# Shaping a minibinder for a cytidyltransferase-like domain-containing protein

Our target is a cytidyltransferase-like domain-containing protein.

Target sequence: MFYKNVSLVTGGFDPIHSGHISYFSRAKDFSDFLVVGINTEEWLTRKKGQYFQSWKERAEIIRHLTMVDAVITVPDDDQGSACGAIAKCLEIADKVIFCNGGDRGKSNTPETDKYGENPRVQFEFGIGGDDKMNSSSWILKGYFDRQRKLLGI

Starting binder: MKLEELSEDAKRGLIAVALEGPGEDYEGEVDLPPRHEKALKEIARQLSLEDIDRLVEEFAKEKGIKDEESIESMKKMLKKLKEEQ

Here is the predicted structure of the unmutated complex.
């Protein structure tokens, strides 16, 4: 098992926006092979109360981005973690470079608990500069608020 | 067709299929970047079903991919792409 190094990003990407594009491009800089793990509708519903676009719609958009080499499903687990996506990458690559956005902590996550001592998993943080991890939700809320005002409800 | 004749896009496509594993969780398609899909379609067109099996097994051996579900996913994808042409 060995594609040498892969970069992994995970998230809901619901909807995708330019901050995600920057995030993907920066993650790609760590290796020649970028894997994008897309969280399920169930994950989004549990985390955000609902989802905006199906997994299939999100995957269709993301597979067409020029820096993306593979799209995978993040298996949903009880902690809502990316560990299943890391495990998928470890079956194929010698090293997984797991890239985290700018506001993620460097410890006390399920991923660092499971893989923090694994020499085949490299953690990168602060990817993508100024990070608004909830900017998809902020976009949707902004749209909803404007529609409510426009409709008088 | 020999392994060394595979383009980089074809190799990356096979790896992408192997990464997803059993690809039926979301209606049975692995979502490949277009360049990888194109390269795999070209290979599938040239190979018989038996030669697809052999090529995938040789690729998996060279890459150290031992997971049977990943190997079957790669075979299934090439055969599907062949049928769609």
């Amino acid at each position: 098992m060995f594609y040498k190094n892969v970069s992994l990003v995970t998230g809901g990407f619901d909807p995708i926006h330019s901050g995600h594009i920057s995030y993907f491009s920066r993650a790609k800089d760590f290796s020649d092979f970028l894997v994008v793990g897309i969280n399920t509708e169930e994950w989004l519903t549990r985390k955000k109360g609902q989802y905006f676009q199906s997994w299939k719609e999100r995957a269709e958009i993301i597979r067409h981005l020029t820096m993306v080499d593979a799209v995978i499903t993040v298996p949903d687990d009880d902690q809502g973690s990316a560990c299943g996506a890391i495990a998928k990458c470890l079956e194929i690559a010698d090293k997984v470079i797991f890239c985290n956005g700018g506001d993620r902590g460097k410890s006390n996550t399920p991923e660092t608990d499971k893989y923090g001592e694994n020499p085949r998993v490299q953690f990168e943080f602060g990817i993508g500069g100024d990070d608004k991890m909830n900017s998809s939700s902020w976009i949707l809320k902004g749209y909803f608020d404007r529609q409510r005002k426009l409709l008088g409800i | 067709m020999k392994l060394e004749e595979l383009s980089e896009d074809a190799k990356r496509g096979l790896i992408a299929v192997a990464l997803e594993g059993p690809g039926e969780d979301y209606e049975g398609e692995v979502d490949l970047p277009p360049r990888h899909e194109k390269a795999l379609k070209e290979i599938a067109r040239q190979l018989s079903l038996e030669d697809i099996d052999r090529l995938v097994e040789e690729f998996a051996k060279e890459k150290g991919i031992k997971d049977e579900e990943s190997i079957e996913s790669m075979k299934k994808m090439l055969k599907k792409l062949k049928e769609e042409q």

All the structures here are computed, so every effect on binding is a prediction rather than a measurement.

## 1. Arg35Trp + Glu62Gly

The binder's Arg35, in helix 2, forms a salt bridge with target Asp69 and hydrogen-bonds to the backbone of target Val68. Its Glu62, in helix 3, has no lasting contact.

The pair is predicted to diminish binding sharply. Tryptophan trades those polar links for contact with target Leu65 and Thr66, while glycine may loosen its helix. Either could be responsible.

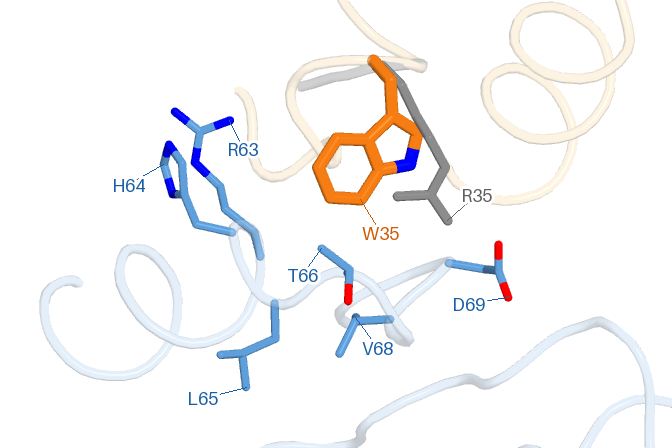
Arg35Trp beside target Leu65, Thr66, Val68 and Asp69, with the old side chain gray, the new one orange and target residues blue. In every panel, a dashed line is a polar contact in that particular model; a bond that most other predictions lack is treated as absent in the text.

## 2. Asp31Leu

Asp31, in a binder loop, rests against target Ala59 and Arg63, close to the negative Glu60.

This swap is predicted to boost binding and gives us a new lead. Leucine keeps the Ala59 contact, and the binder's Tyr26 and Glu29 gain polar links to target Glu41 and Lys56, respectively. Removing the repulsion with Glu60 probably helps.

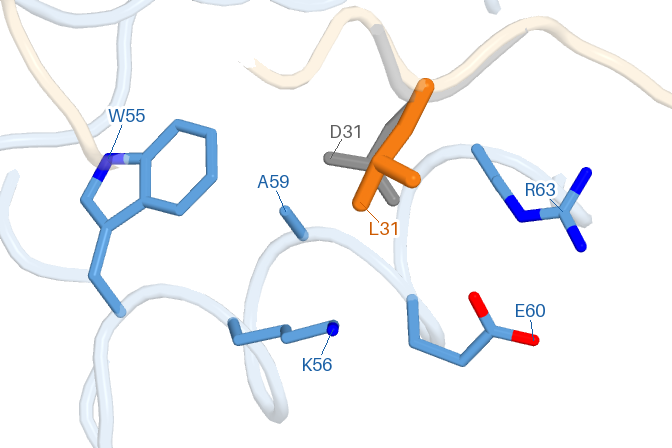
Asp31Leu near target Ala59, Glu60 and Arg63.

## 3. Val30Ala

Next door, the binder's Val30 makes no consistent contact with the target.

With alanine, the design is predicted to bind worse, so valine stays. Alanine only grazes target Arg63, and the binder's Tyr26 and Arg35 lose hydrogen bonds. The effect may be indirect, through loop shape.

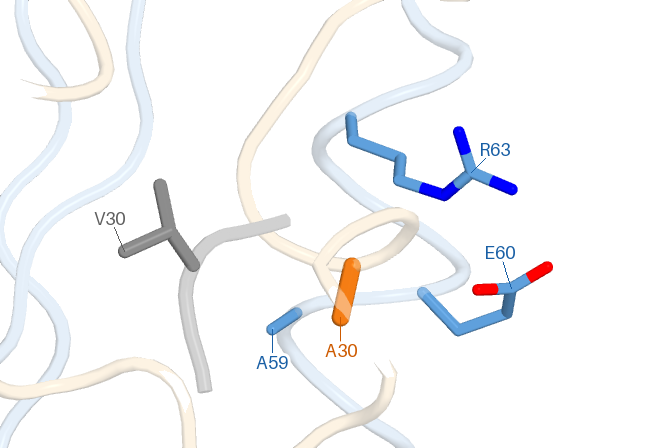
Val30Ala near target Ala59, Glu60 and Arg63, with the old binder laid onto the new pose.

## 4. Leu19Val

In binder helix 1, Leu19 sits against a hydrophobic patch of target Phe33, Cys89 and Ile92.

Predicted binding is essentially unchanged, and the current lead stands. Valine leaves Phe33 but picks up target Ile72 and Lys88, apparently an even trade.

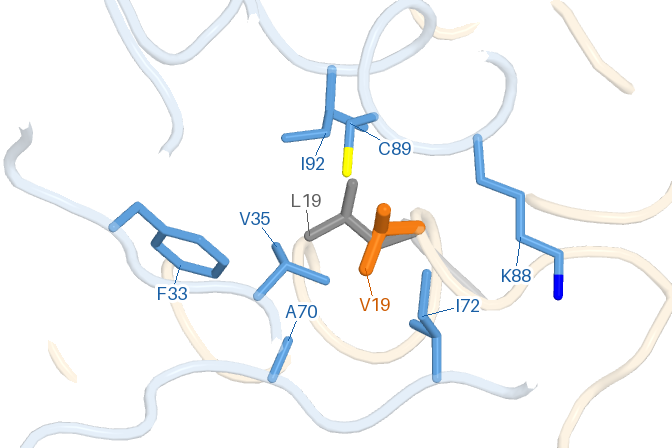
Leu19Val among target Phe33, Ile72, Lys88, Cys89 and Ile92.

## 5. Glu62Lys

Now we reverse the charge of binder Glu62, which has no regular partner on the target.

The prediction hardly moves, and we keep glutamate. Lysine finds no partner either, which likely explains the indifference.

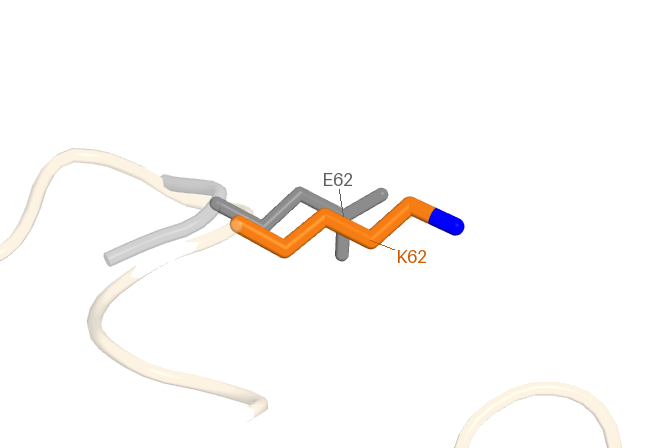
Glu62Lys, with no target residue close enough to draw.

## 6. Ile15Phe + Ala16Trp

Back in helix 1, Ile15 nestles against target Tyr3, Phe33 and Ile92, and Ala16 against target Ala70.

This design is predicted to bind far worse. The model cannot place it reliably, leaving no new contacts to read. The rings may crowd a snug surface, though we cannot separate their effects.

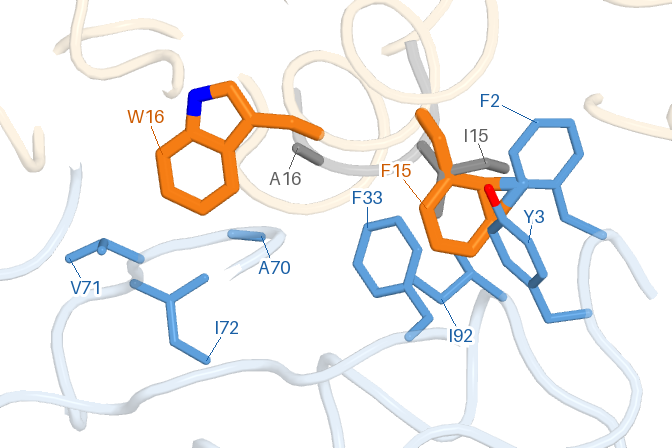
Ile15Phe + Ala16Trp near target Tyr3, Phe33, Ala70 and Ile92.

## 7. Lys63Gln

The binder's Lys63, in helix 3, leans on target Tyr3.

Glutamine is predicted to boost binding, and we carry it forward. It lies against target Phe2, while binder Arg12 gains a hydrogen bond to Tyr3. Perhaps it lets the target's N-terminus settle more comfortably.

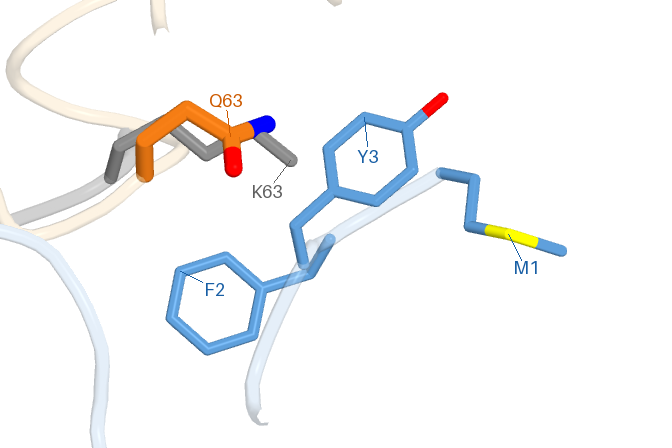
Lys63Gln beside target Met1, Phe2 and Tyr3.

## 8. Arg12Tyr

Arg12 is a busy residue in helix 1. It contacts target Tyr3 and Phe33, hydrogen-bonds to Tyr3 and the Asp32 backbone, and forms salt bridges with Asp32 and Asp69.

The swap is predicted to diminish binding drastically, and no dependable pose emerges. A rigid, neutral ring presumably cannot replace a flexible positive side chain beside those aspartates.

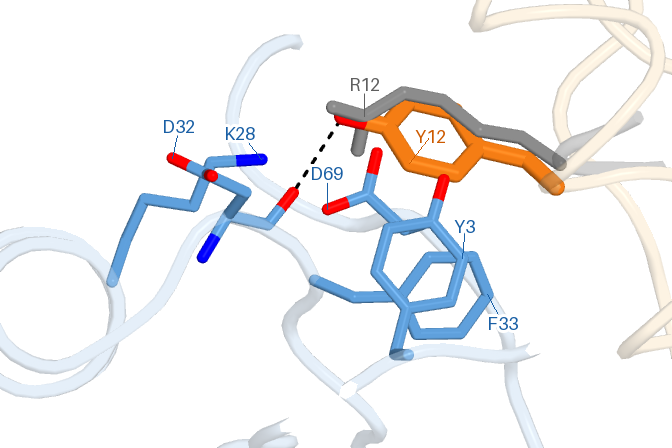
Arg12Tyr near target Tyr3, Asp32, Phe33 and Asp69.

## 9. Glu20Ile + Pro34Met

Glu20, in helix 1, touches target Ile72, hydrogen-bonds to Thr73 and forms a salt bridge with Lys88. Pro34, in helix 2, meets target His64.

Together, these swaps are predicted to diminish binding greatly. Isoleucine merely brushes Lys88, while methionine keeps His64 and adds a backbone hydrogen bond to target Arg63. The cost could come from the lost charge, the lost rigidity of proline, or both.

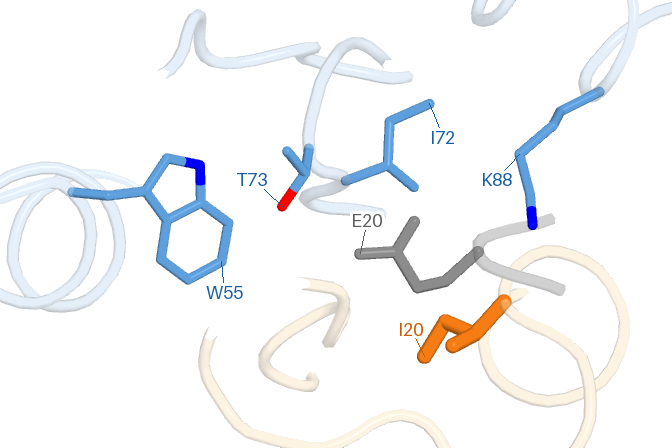
Glu20Ile near target Ile72, Thr73 and Lys88.

## 10. Glu20Asp

Here we shorten that same glutamate, the partner of target Ile72, Thr73 and Lys88, while keeping its charge.

The design is predicted to bind about as well, and Glu20 stays. Aspartate gives up those links and only skims Lys88, so they seem less essential than they look.

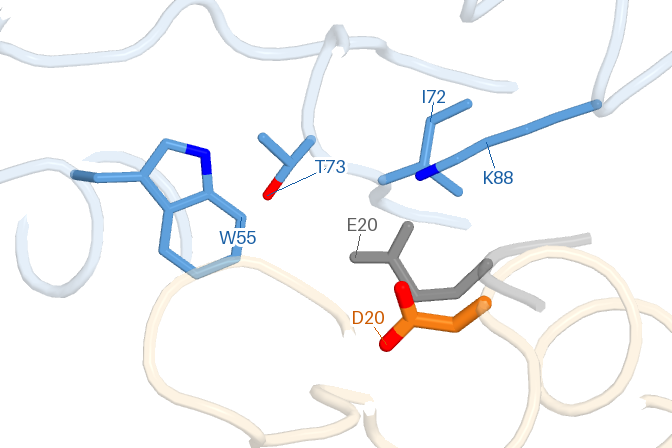
Glu20Asp near target Ile72, Thr73 and Lys88.

## 11. Gln63Arg

In the current lead, binder Gln63 lies against target Phe2.

Arginine makes no real difference to predicted binding and is not kept. It adds hydrogen bonds to the backbones of target Phe2, Tyr3 and Ile92, but binder Ile15 loses touch with Ile92, possibly offsetting the gain.

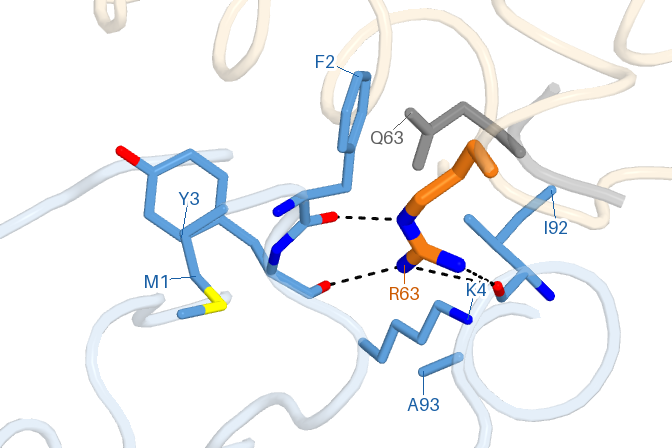
Gln63Arg beside target Phe2, Tyr3 and Ile92.

## 12. Leu19Val + Glu62Lys

This round combines two familiar swaps. Binder Leu19 contacts target Phe33, Cys89 and Ile92, and Glu62 now just reaches target Phe2.

The combination is predicted to bind better and becomes the current lead. Valine again meets target Ile72, Lys88, Cys89 and Ile92. Lysine now rests on Phe2, as does binder Leu3, and its backbone hydrogen-bonds to that of target Met1. Each swap was neutral alone, before Gln63 arrived, so the gain may depend on their pairing or on that new background.

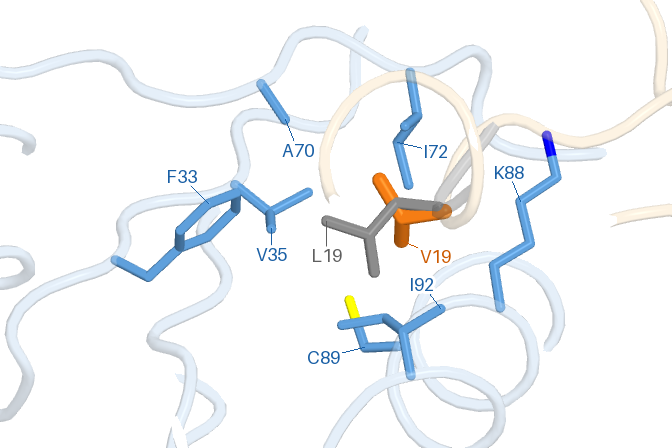
Leu19Val among target Ile72, Lys88, Cys89 and Ile92.

## 13. Arg12Lys + Val30Ala

Binder Arg12 engages target Tyr3, Asp32, Phe33 and Asp69, while Val30 still has no stable contact.

Predicted binding holds level, and neither swap is adopted. Lysine loses the Tyr3 hydrogen bond but preserves the Asp69 salt bridge, suggesting that a flexible positive side chain is what counts. Ala30 stays clear of the target, and the contacts don't explain why its earlier penalty goes unseen.

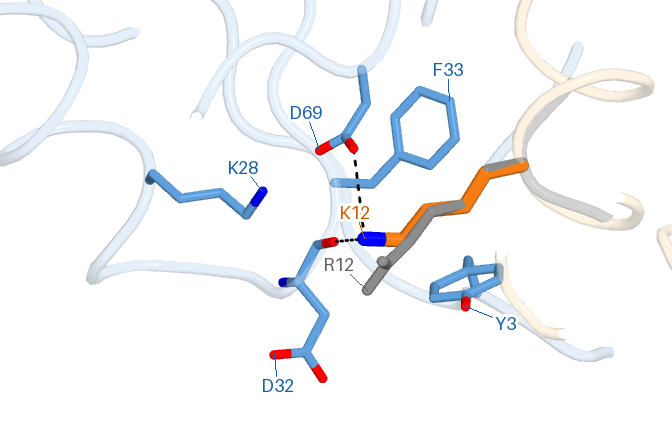
Arg12Lys near target Tyr3, Asp32, Phe33 and Asp69.

## 14. Asp67Asn

Asp67, in a binder loop, sits near another negative charge, target Glu91.

Neutralizing it leaves the prediction much the same, so aspartate remains. Asparagine scarcely reaches Glu91, and any repulsion here was probably weak.

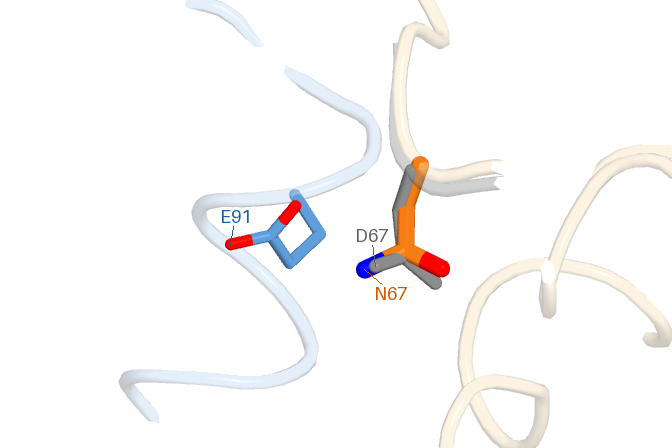
Asp67Asn beside target Glu91.

## 15. Ile15Leu

We return to binder Ile15 and its neighbors, target Tyr3, Phe33 and Ile92.

Leucine is predicted to bind comparably, and we retain isoleucine. The same neighbors are covered, although binder Arg12 loses its hydrogen bond to Tyr3. Either aliphatic shape appears to fit.

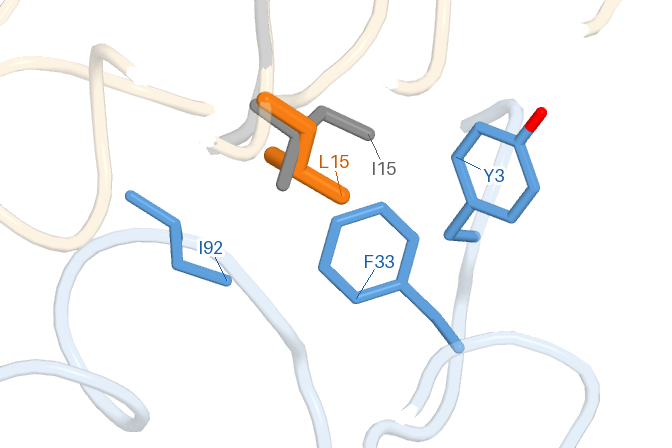
Ile15Leu against target Tyr3, Phe33 and Ile92.

## 16. Ala16Phe + Leu31His

Binder Ala16 faces target Ala70, and binder Leu31 touches target Ala59.

The result is predicted to bind much worse, with no trustworthy placement on the target. As in round 6, a ring at position 16 accompanies the drop. That suggests crowding, but histidine may contribute too.

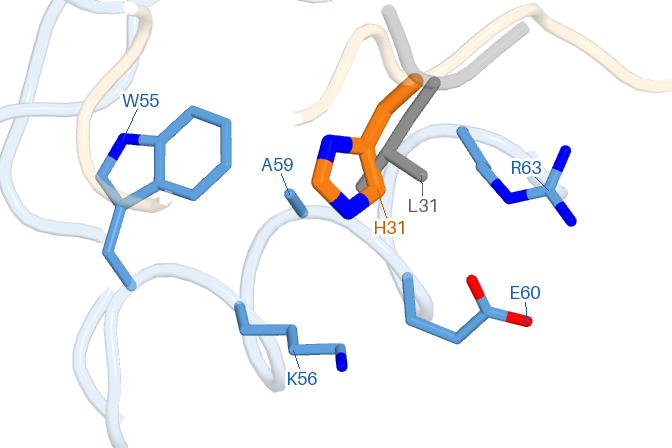
Leu31His near target Trp55, Ala59, Glu60 and Arg63.

## 17. Leu32Tyr

Leu32, in a binder loop, hydrogen-bonds through its backbone to target Arg63.

Tyrosine is predicted to diminish binding, so leucine stays. The backbone bond survives, but binder Glu20 loses its links to target Thr73 and Lys88. Since Glu20Asp shed those without penalty, the contacts don't fully explain this result.

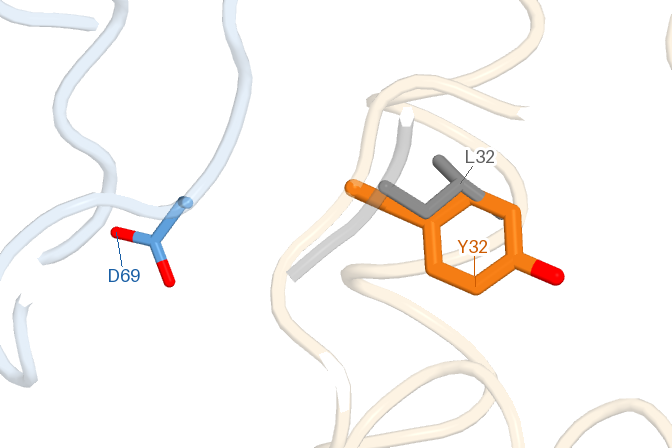
Leu32Tyr near target Asp69.

## 18. His36Tyr

His36, in helix 2, lies against target Asp69 and hydrogen-bonds to both its side chain and its backbone.

We see little change in predicted binding, and histidine is kept. Tyrosine retains the contact and the side-chain bond, which apparently suffices even though binder Arg35 lets go of target Val68.

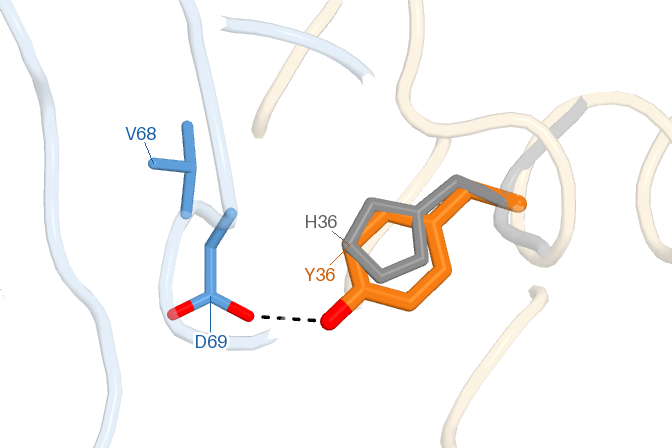
His36Tyr beside target Val68 and Asp69.

## 19. Pro34Ile + Gln63Leu

Binder Pro34 touches target His64. In the current lead, binder Gln63 hydrogen-bonds to the backbones of target Phe2, Tyr3 and Ile92.

The pair is predicted to diminish binding severely and is dropped. Isoleucine contacts target Arg63 and His64, adding a backbone bond to the former. Leucine touches target Met1 but cannot make glutamine's side-chain hydrogen bonds. Losing those bonds or the proline could each explain the decline.

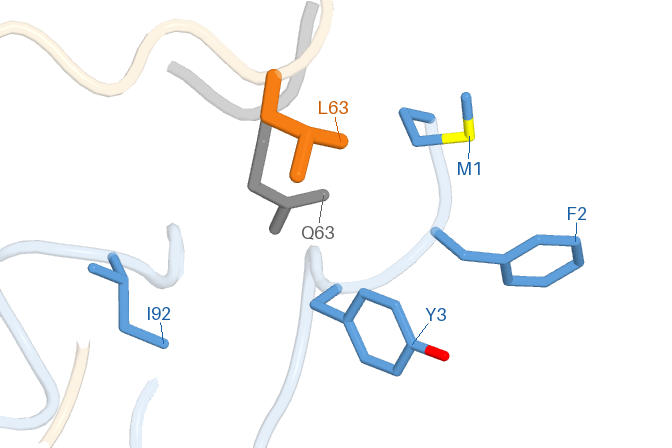
Gln63Leu near target Met1, Phe2, Tyr3 and Ile92.

## What this target wants

The best design comes from round 12 and carries Leu19Val + Asp31Leu + Glu62Lys + Lys63Gln. It is predicted to bind far better than the starting binder, with a confidently modeled interface.

Final binder: MKLEELSEDAKRGLIAVAVEGPGEDYEGEVLLPPRHEKALKEIARQLSLEDIDRLVEEFAKKQGIKDEESIESMKKMLKKLKEEQ

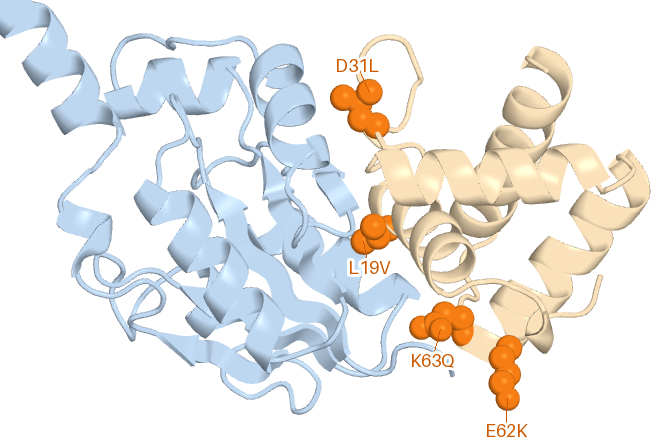
The final complex, with the target pale blue, the binder pale orange and side chains that differ from the start as orange spheres.

In binder helix 1, the predictions favor a flexible positive residue at position 12, facing target Asp32 and Asp69. They favor aliphatic side chains at 15 and 19 for the hydrophobic surface around target Phe33, Cys89 and Ile92. Alanine suits position 16, and either acidic residue serves at 20.

In the loop and helix 2, they favor leucine over aspartate at binder position 31, near target Ala59 and Glu60. Binder Arg35 and a hydrogen-bonding ring at 36 engage target Asp69. In helix 3, they favor glutamine or arginine at 63 beside the target's N-terminus, with Lys62 helping in the company of Val19.

The predictions discourage tyrosine at binder positions 12 and 32, and Ala30 brings no benefit. Rings at 15 or 16, replacing Pro34 or Arg35, and hydrophobic residues at 20 or 63 also look risky, although that evidence comes entirely from paired swaps.